The target is a bacterial lysozyme inhibitor LprI N-terminal domain-containing protein, possibly just one domain of it: MQQLESLYRQGYQSEVVDRTLEKMIALENAQTRRELEIIEADLQVYERQYQMTSRDFQERFHDGELGDGADYFEWSALCDMAQILRERLHALQSER

The starting binder was a 125-residue nanobody: QVQLVESGGGSVQAGGSLRLSCAASGYLSSFNLVGWFRQAPGKEREGVAALFSRPIIAYYADSVKGRFTVSLDNAKNTVYLQMNSLKPEDTALYYCAAKNFLLGADDPDDREYYWGQGTQVTVSA

Computed backbone of the complex, before any changes:
């Protein structure tokens, strides 16, 4: 009779999947936090170097006020990368 | 500690395409940034397109979005720039570049780029 085996498999597979998913989410969260910390440290270096917040920089850069010099190109990319990671982190925390 | 050699530059009419290549002596995948910059006469060097590794994204200057594509072939240790719909304004010396971001380094100079010699791209009207 398949009914007992089916119920056992469904219950066991559901619990294993749930625990596995929880571990995967926790690992992704930890990795995302580490990556974000590295990027935010680099943003602070640019902020100190140019005496400007990254928010003010982004507004002026996208308005075309600053041009595309190598530092500003990288700084803008770091800002976008940080935003991607912050959104990912927020999504992972909402899953909890 | 890495040598970068660009190739694929040349002359082309507006609307044409070119593909630039940059071969490296060291593993490009080990860098936080690998990509392309350009400098026209009398202008400062500017960013064009780059691949970042953490997170993995491609980033483009607004002036080239939708026309240029950057890619990396790890097996060949080569980064490419596919340039489509070229304009006279794209005329410049194109440089391949690689850089590691500051990861707790004490010296801002540790953020310097490794540069190639450049390859000339000329787009005629």
């Amino acid at each position: 009779m398949q009914q007992l085996e089916s119920l056992y498999r469904q219950g066991y597979q559901s619990e294993v999947v749930d625990r596995t998913l929880e571990k995967m989410i926790a690992l992704e969260n930890a990795q995302t936090r580490r990556e974000l910390e590295i990027i935010e440290a680099d943003l602070q270096v640019y902020e100190r170097q140019y005496q400007m917040t990254s928010r003010d920089f982004q507004e002026r850069f996208h308005d075309g006020e600053l041009g595309d010099g190598a530092d500003y190109f990288e700084w803008s990319a770091l800002c976008d990368m940080a935003q991607i990671l912050r959104e990912r982190l927020h999504a992972l925390q909402s899953e909890r | 500690q890495v040598q970068l050699v660009e190739s694929g530059g040349g002359s082309v009419q507006a609307g044409g395409s070119l593909r630039l290549s940059c071969a490296a002596s060291g593993y490009l995948s080990s860098f936080n940034l690998v990509g392309w910059f350009r400098q026209a006469p009398g202008k400062e060097r500017e960013g064009v397109a780059a691949l970042f590794s953490r997170p993995i994204i491609a980033y483009y200057a607004d002036s080239v979005k939708g026309r240029f594509t950057v890619s990396l072939d790890n097996a060949k240790n080569t980064v490419y720039l596919q340039m489509n719909s070229l304009k006279p304004e794209d005329t410049a010396l194109y440089y391949c570049a690689a850089k590691n971001f500051l990861l707790g380094a004490d010296d801002p100079d540790d953020r310097e780029y490794y540069w190639g010699q450049g390859t000339q791209v000329t787009v005629s009207a």

The site was largely helical, with a nonpolar surface formed by target I38, F73, A77, L78, M81 and I84 and acidic groups at D42, E74 and D80. The nanobody approached it mainly through CDR2 and CDR3, with help from the framework. Residues are numbered sequentially along each chain, not by an antibody scheme. All structures and binding changes here were computed from modelled interfaces, and none was measured.

## Trial 1: K99->N

With K99->N in CDR3, predicted binding was far weaker. The lysine had lain against target E74 and formed a salt bridge with it. Asparagine is shorter and uncharged, so losing that pairing is a plausible cause, although the variant could not be placed reliably enough to read its contacts.

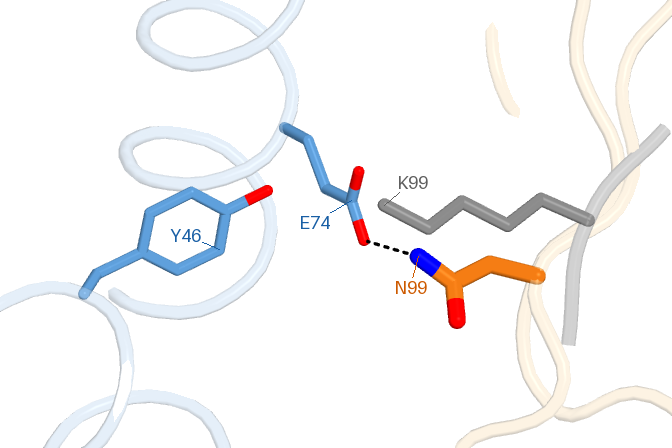
K99->N near target Y46 and E74, with the old side chain in gray, the new one in orange and target residues in blue. The close-ups each come from a single predicted structure, whose polar contacts are dashed; only those that persist from model to model count as bonds in the text.

## Trial 2: F101->W

The CDR3 substitution F101->W left predicted binding about the same. Phenylalanine had touched target D42, E74, L78 and M81, whereas tryptophan met I38, I39 and L78. Binder R54 gained a salt bridge to target E28, while binder P55 left target M81 and L85. The larger ring seemed merely to trade contacts, and it was not kept.

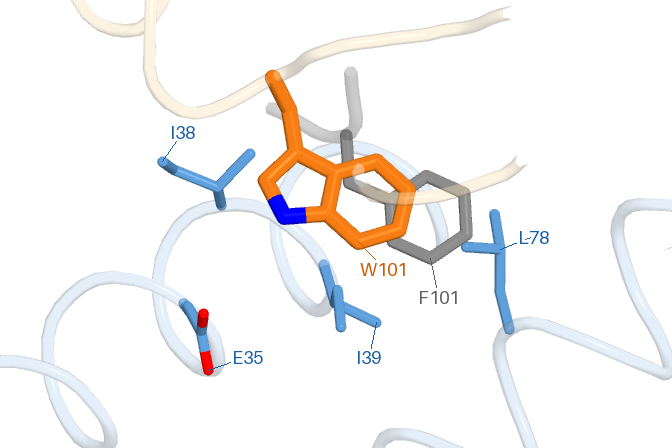
F101->W with target E35, I38, I39 and L78, the old binder overlaid on the new pose.

## Trial 3: L102->H and Y113->K

Together, L102->H and Y113->K in CDR3 were predicted to boost binding, and this became the working design. Lysine 113 replaced the tyrosine's hydrogen bond to target E74 with a salt bridge, and binder K99 and R111 both paired with target D42. Histidine 102 had no lasting contact, giving up the leucine's backbone hydrogen bond to target D42 and its contact with V45. Better charge pairing is the likely explanation, but neither substitution was tested alone.

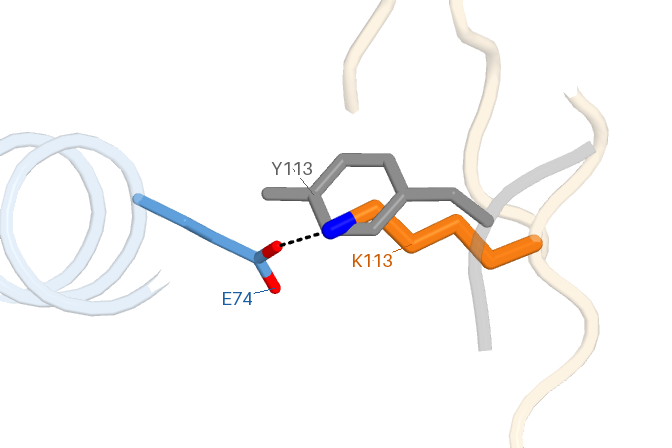
Y113->K with target E74, the old binder overlaid on the new pose.

## Trial 4: Y59->L

Y59->L in CDR2 made a far poorer predicted binder. In the working design, the tyrosine rested against target A77 and D80, and leucine reached only A77. Binder K99 also lost its salt bridge to target D42. Leucine lacks both the flat ring and the hydroxyl, which may suit this partly polar patch.

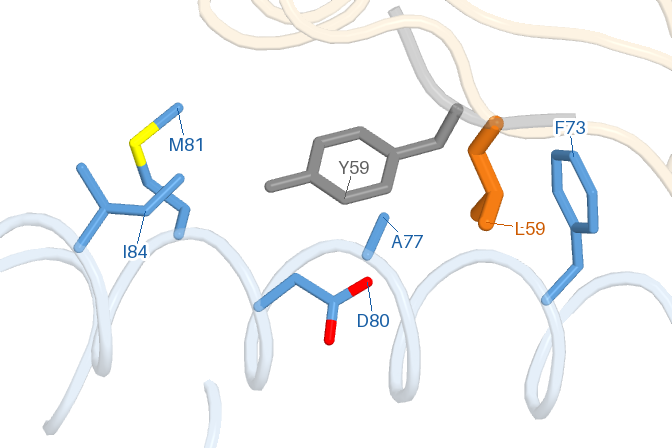
Y59->L with target F73, A77, D80, M81 and I84.

## Trial 5: F101->I and L103->F

The CDR3 pair F101->I and L103->F ranked about level with the working design and was not adopted. Isoleucine 101 kept the phenylalanine's contact with target I38 and added D42, while position 103 lost its hold on I38. An aromatic ring at 101 therefore appeared dispensable.

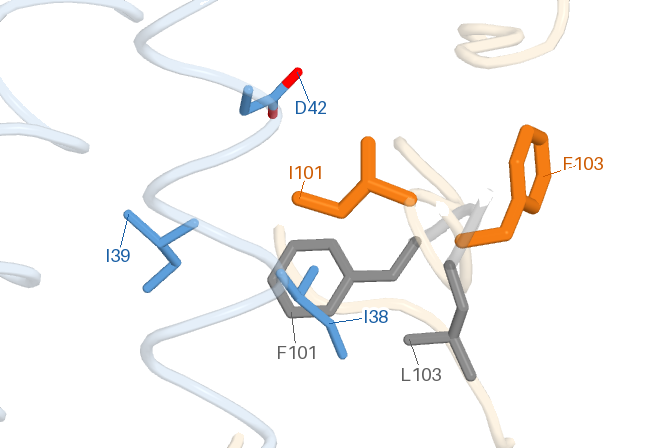
F101->I and L103->F with target I38, I39 and D42.

## Trial 6: Y59->L and L103->V

Combining Y59->L in CDR2 with L103->V in CDR3 came out far behind in the prediction. Valine preserved the contact with target I38. Leucine 59 touched target F73 and A77 but missed D80, and the bridge from binder K99 to target D42 disappeared again. Given trial 4, Y59->L could account for the decline by itself.

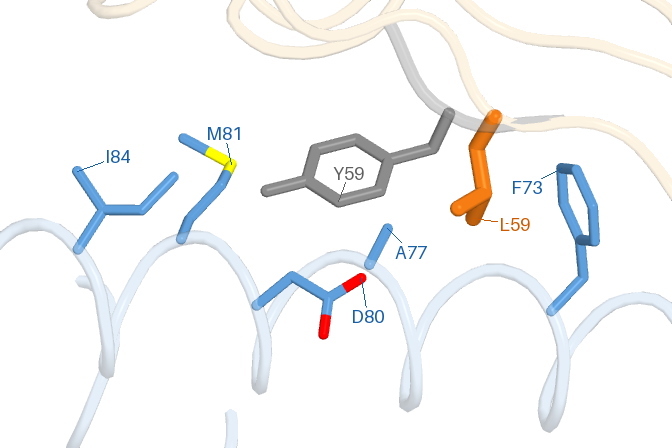
Y59->L with target F73, A77, D80, M81 and I84.

## Trial 7: A50->P and F101->I

A50->P in CDR2, with F101->I in CDR3, was predicted to diminish binding sharply. Alanine 50 had sat against target F73 and phenylalanine 101 against I38, but the variant's position on the target was too uncertain to interpret. Since isoleucine was tolerated in trial 5, suspicion falls on proline, which restricts the backbone and removes its amide hydrogen.

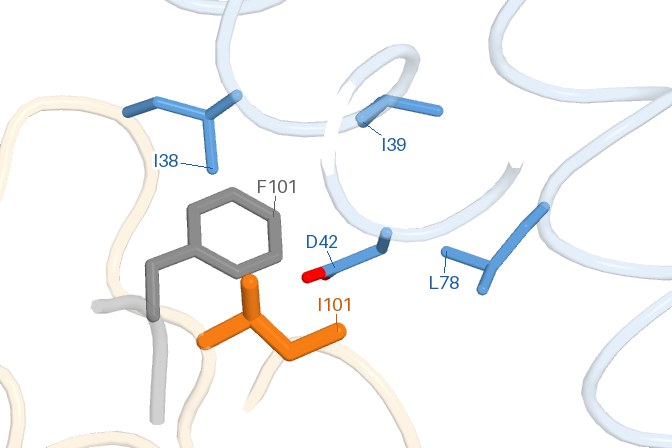
F101->I with target I38, I39, D42 and L78.

## Trial 8: D110->P

Predicted binding was stronger with D110->P in CDR3, and the substitution joined the working design. The aspartate had no persistent target contact, and proline only grazed target D42. Elsewhere, binder F31 gained target E35 and I39, and binder F101 gained I39, while some other contacts lapsed. The benefit was probably indirect, from stiffening the loop or removing a negative charge near an acidic surface.

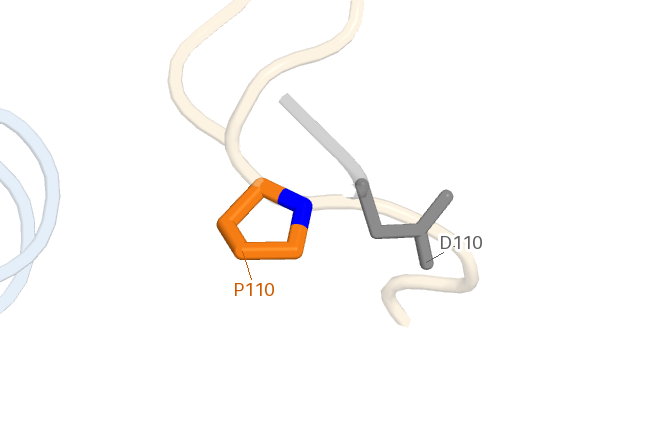
D110->P, with the old binder overlaid on the new pose and no target residue near enough to draw.

## Trial 9: H102->L

Restoring leucine in CDR3 through H102->L gave a poorer predicted binder. Histidine had brushed target I38, and leucine lightly touched Q31 and E35. Binder F31 lost target E35 and I39, and binder F52 lost A77. The faint contacts at 102 explain little, so the cost may have come from how the neighboring loops settled.

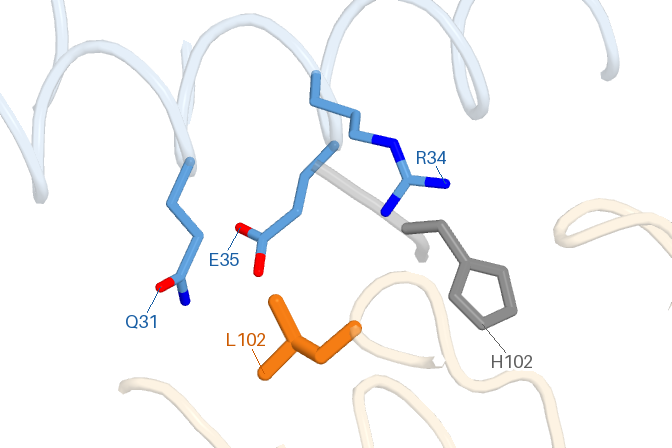
H102->L with target Q31, R34 and E35, the old binder overlaid on the new pose.

## Trial 10: I57->Y, F101->S, H102->L and D109->A

I57->Y in CDR2, together with F101->S, H102->L and D109->A in CDR3, came out ahead in the prediction. All four entered the working design.

Isoleucine 57 had touched target I84. Tyrosine covered D80, M81 and I84 and hydrogen-bonded to D80, matching a patch where nonpolar surface meets a carboxylate. Serine 101 gave up the ring's contacts with target I39 and L78 and only skimmed I38. Leucine 102 stayed off the target, and alanine 109 brushed V45 while removing another negative charge.

The pose shifted, bringing binder N32 into a hydrogen bond with target E35, binder F52 onto I39 and binder Y59 onto F73. Y57 is an attractive explanation, but the credit belongs to the set, which included a substitution that had been unfavorable alone.

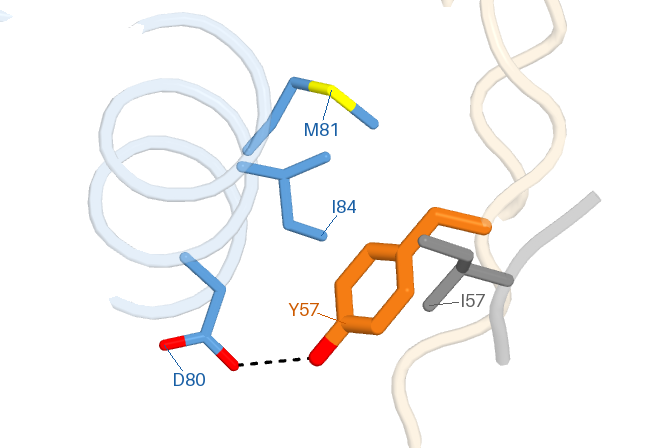
I57->Y with target D80, M81 and I84.

## Trial 11: F52->G and S101->E

The variant carrying F52->G in CDR2 and S101->E in CDR3 ranked far worse. Phenylalanine 52 had spanned target I39, A77, L78 and M81, leaving only a trace of contact with M81 once it became glycine. Glutamate 101 found no partner, and binder Y59 lost target S76 and A77. Uncovering the nonpolar patch probably hurt, and the added negative charge may have contributed.

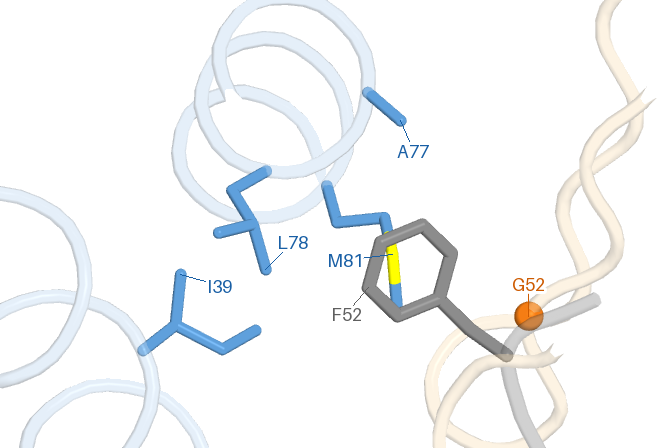
F52->G with target I39, A77, L78 and M81.

## Trial 12: L103->R

L103->R in CDR3 made little difference to predicted binding and was set aside. Leucine had lain against target E37 and I38, while arginine merely brushed A41 and D42 without forming a salt bridge. Being near an acid was evidently not enough for a new positive charge to help.

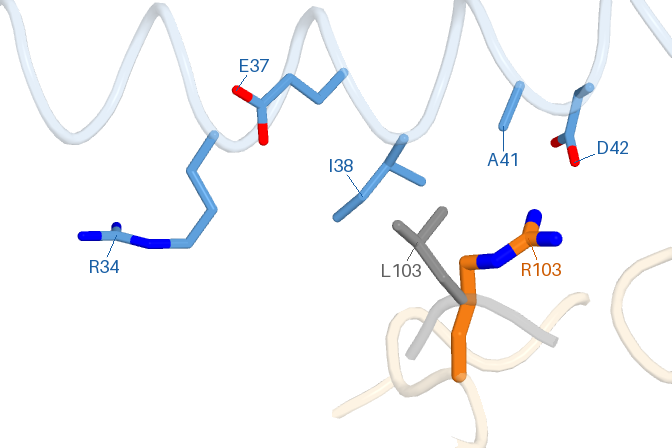
L103->R with target R34, E37, I38, A41 and D42.

## Trial 13: A50->I, P55->N, Y59->T and P108->R

Predicted binding held roughly steady with A50->I, P55->N and Y59->T in CDR2 plus P108->R in CDR3, so the working design stayed as it was. Threonine 59 retained only target A77, losing F73, S76 and D80, but isoleucine 50 extended from F73 to E74 and A77. Asparagine 55 turned the proline's contact with target R88 into a hydrogen bond and formed another with E35. Arginine 108 had only a light touch on target V45 and R48. Gains at 50 and 55 may have offset the missing tyrosine.

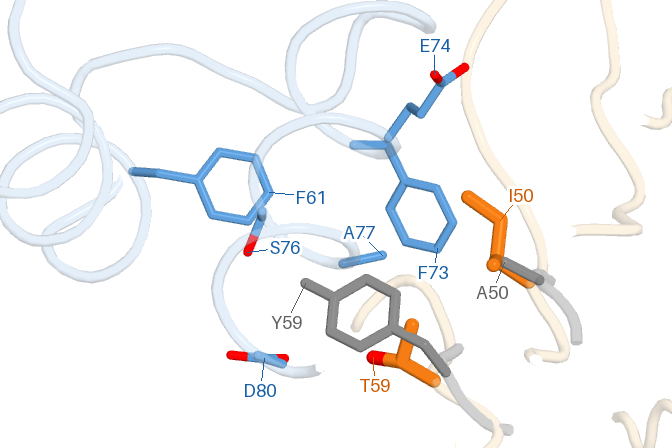
Y59->T and A50->I with target F61, F73, E74, S76, A77 and D80.

## Trial 14: Y57->A and K113->Q

Predicted binding became much weaker with Y57->A in CDR2 and K113->Q in CDR3. Neither replacement engaged the target, so the tyrosine's interactions with target D80, M81 and I84 vanished along with the lysine's salt bridge to E74. The pose moved, and binder N32 and R54 lost their bonds to target E35. This supports the value of Y57 and K113 as a pair without separating their shares.

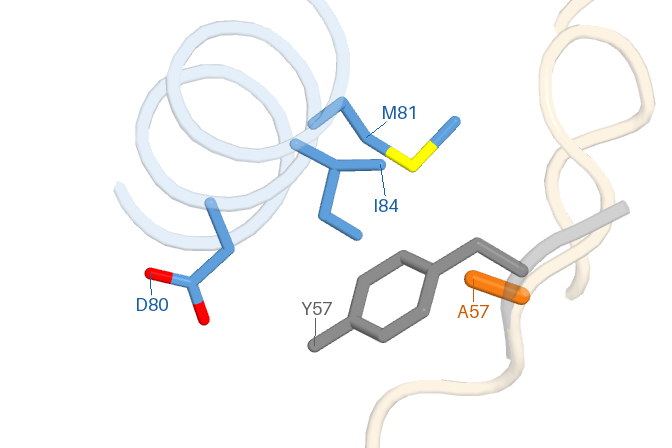
Y57->A with target D80, M81 and I84.

## Trial 15: N32->L, R54->D, P110->Y and R111->S

N32->L in CDR1, R54->D in CDR2, and P110->Y and R111->S in CDR3 together ranked about the same and were not retained. Leucine 32 exchanged a hydrogen bond to target E35 for packing against E35 and I39. Position 54 switched its salt bridge from target E35 to R88, though the aspartate also lay near acidic E28. Tyrosine 110 met target A41 instead of V45, and serine 111 lost the bridge to D42. These positions appeared to allow alternative arrangements.

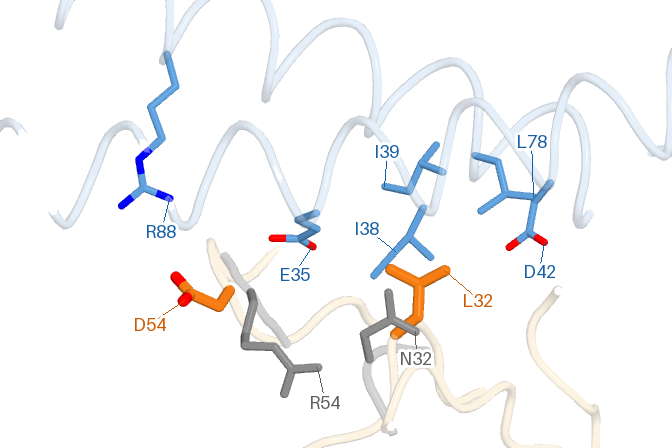
R54->D and N32->L with target E35, I38, I39, D42, L78 and R88.

## Trial 16: Y59->G

Y59->G in CDR2 was predicted to diminish binding. The tyrosine had covered target F73, S76, A77 and D80 and hydrogen-bonded to S76, whereas glycine scarcely reached F73. Binder A61 also lost target F73. As with leucine, the result suggests that the ring's coverage matters unless other changes compensate, as they may have done for threonine.

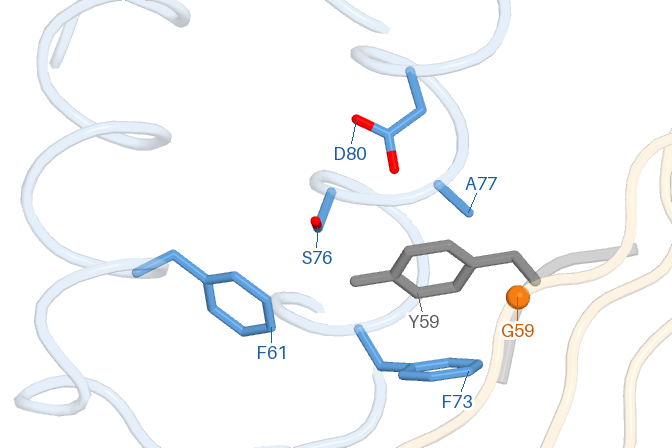
Y59->G with target F61, F73, S76, A77 and D80.

## Trial 17: N32->R, R54->S, P55->R and R111->Y

N32->R in CDR1, R54->S and P55->R in CDR2, and R111->Y in CDR3 produced a much poorer predicted binder. Arginine 32 left target E35 and bridged to D42, while arginine 55 bridged to E28 and E35 but sat near the positive R88. Positions 54 and 111 lost their salt bridges to target E35 and D42, and binder F52 lost I39. Repulsion and disturbed packing may have outweighed the new pairings, but the contacts identify no single cause.

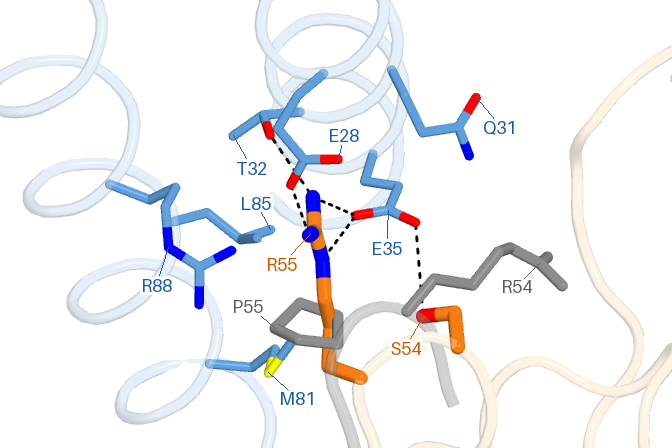
P55->R and R54->S with target E28, Q31, T32, E35, M81, L85 and R88.

## Trial 18: F52->A and P55->L

The CDR2 pair F52->A and P55->L fell far behind in the prediction. Alanine 52 kept target M81 but could not reach I39, A77 or L78, and leucine 55 lost the proline's contact with R88. As in trial 11, shrinking F52 accompanied a large decline, although it was never changed alone.

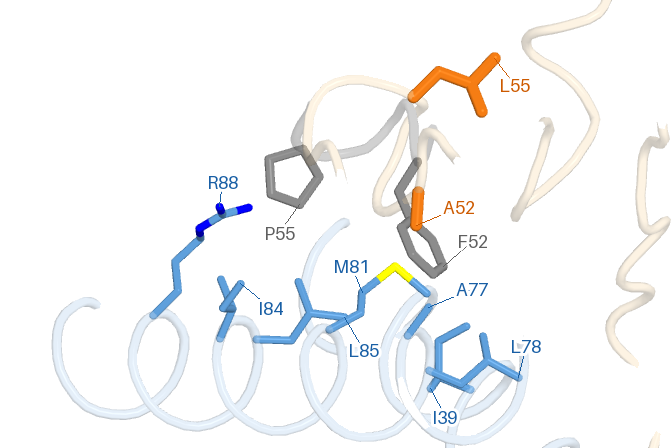
F52->A and P55->L with target I39, A77, L78, M81, I84, L85 and R88.

## The final design

The best design came from trial 10 and ranked far better than the start, with a confidently modelled interface. It carried I57->Y, F101->S, D109->A, D110->P and Y113->K, with position 102 back at leucine.

Final sequence: QVQLVESGGGSVQAGGSLRLSCAASGYLSSFNLVGWFRQAPGKEREGVAALFSRPIYAYYADSVKGRFTVSLDNAKNTVYLQMNSLKPEDTALYYCAAKNSLLGADDPAPREKYWGQGTQVTVSA

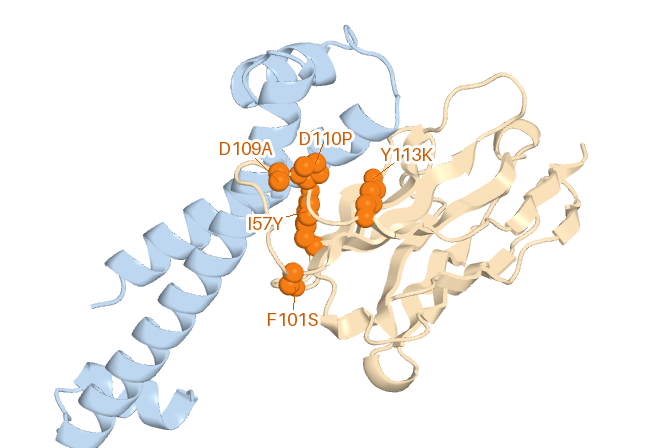
The final complex, with the target in pale blue, the binder in pale orange and side chains that differ from the start as orange spheres.

The predictions favor an aromatic CDR2 against this target's helices. Binder F52 supplies a large nonpolar ring for target I39, A77, L78 and M81. Binder Y57 and Y59 combine packing with hydrogen bonds, the former at target D80, M81 and I84 and the latter at F73, S76, A77 and D80.

In CDR3, they favor long, positive side chains that reach the target's acids: binder K99 for D42 and E74, and binder K113 for E74. Binder R111 adds a bridge to target D42 but seemed more replaceable. Uncharged residues were preferred at binder 109 and 110, with the clearest evidence for proline at 110. Binder positions 101 and 103 accepted varied side chains, and the preference at 102 may depend on its surroundings.

The predictions argue against shrinking binder F52, dropping Y59 without compensation, neutralizing K99, or removing Y57 and K113 together. More tentatively, they disfavor proline at binder 50 and arginine at binder 55, beside target R88. Extra positive charge alone brought no predicted gain at binder 103, so it appears most useful where it meets an acid and leaves the aromatic packing intact.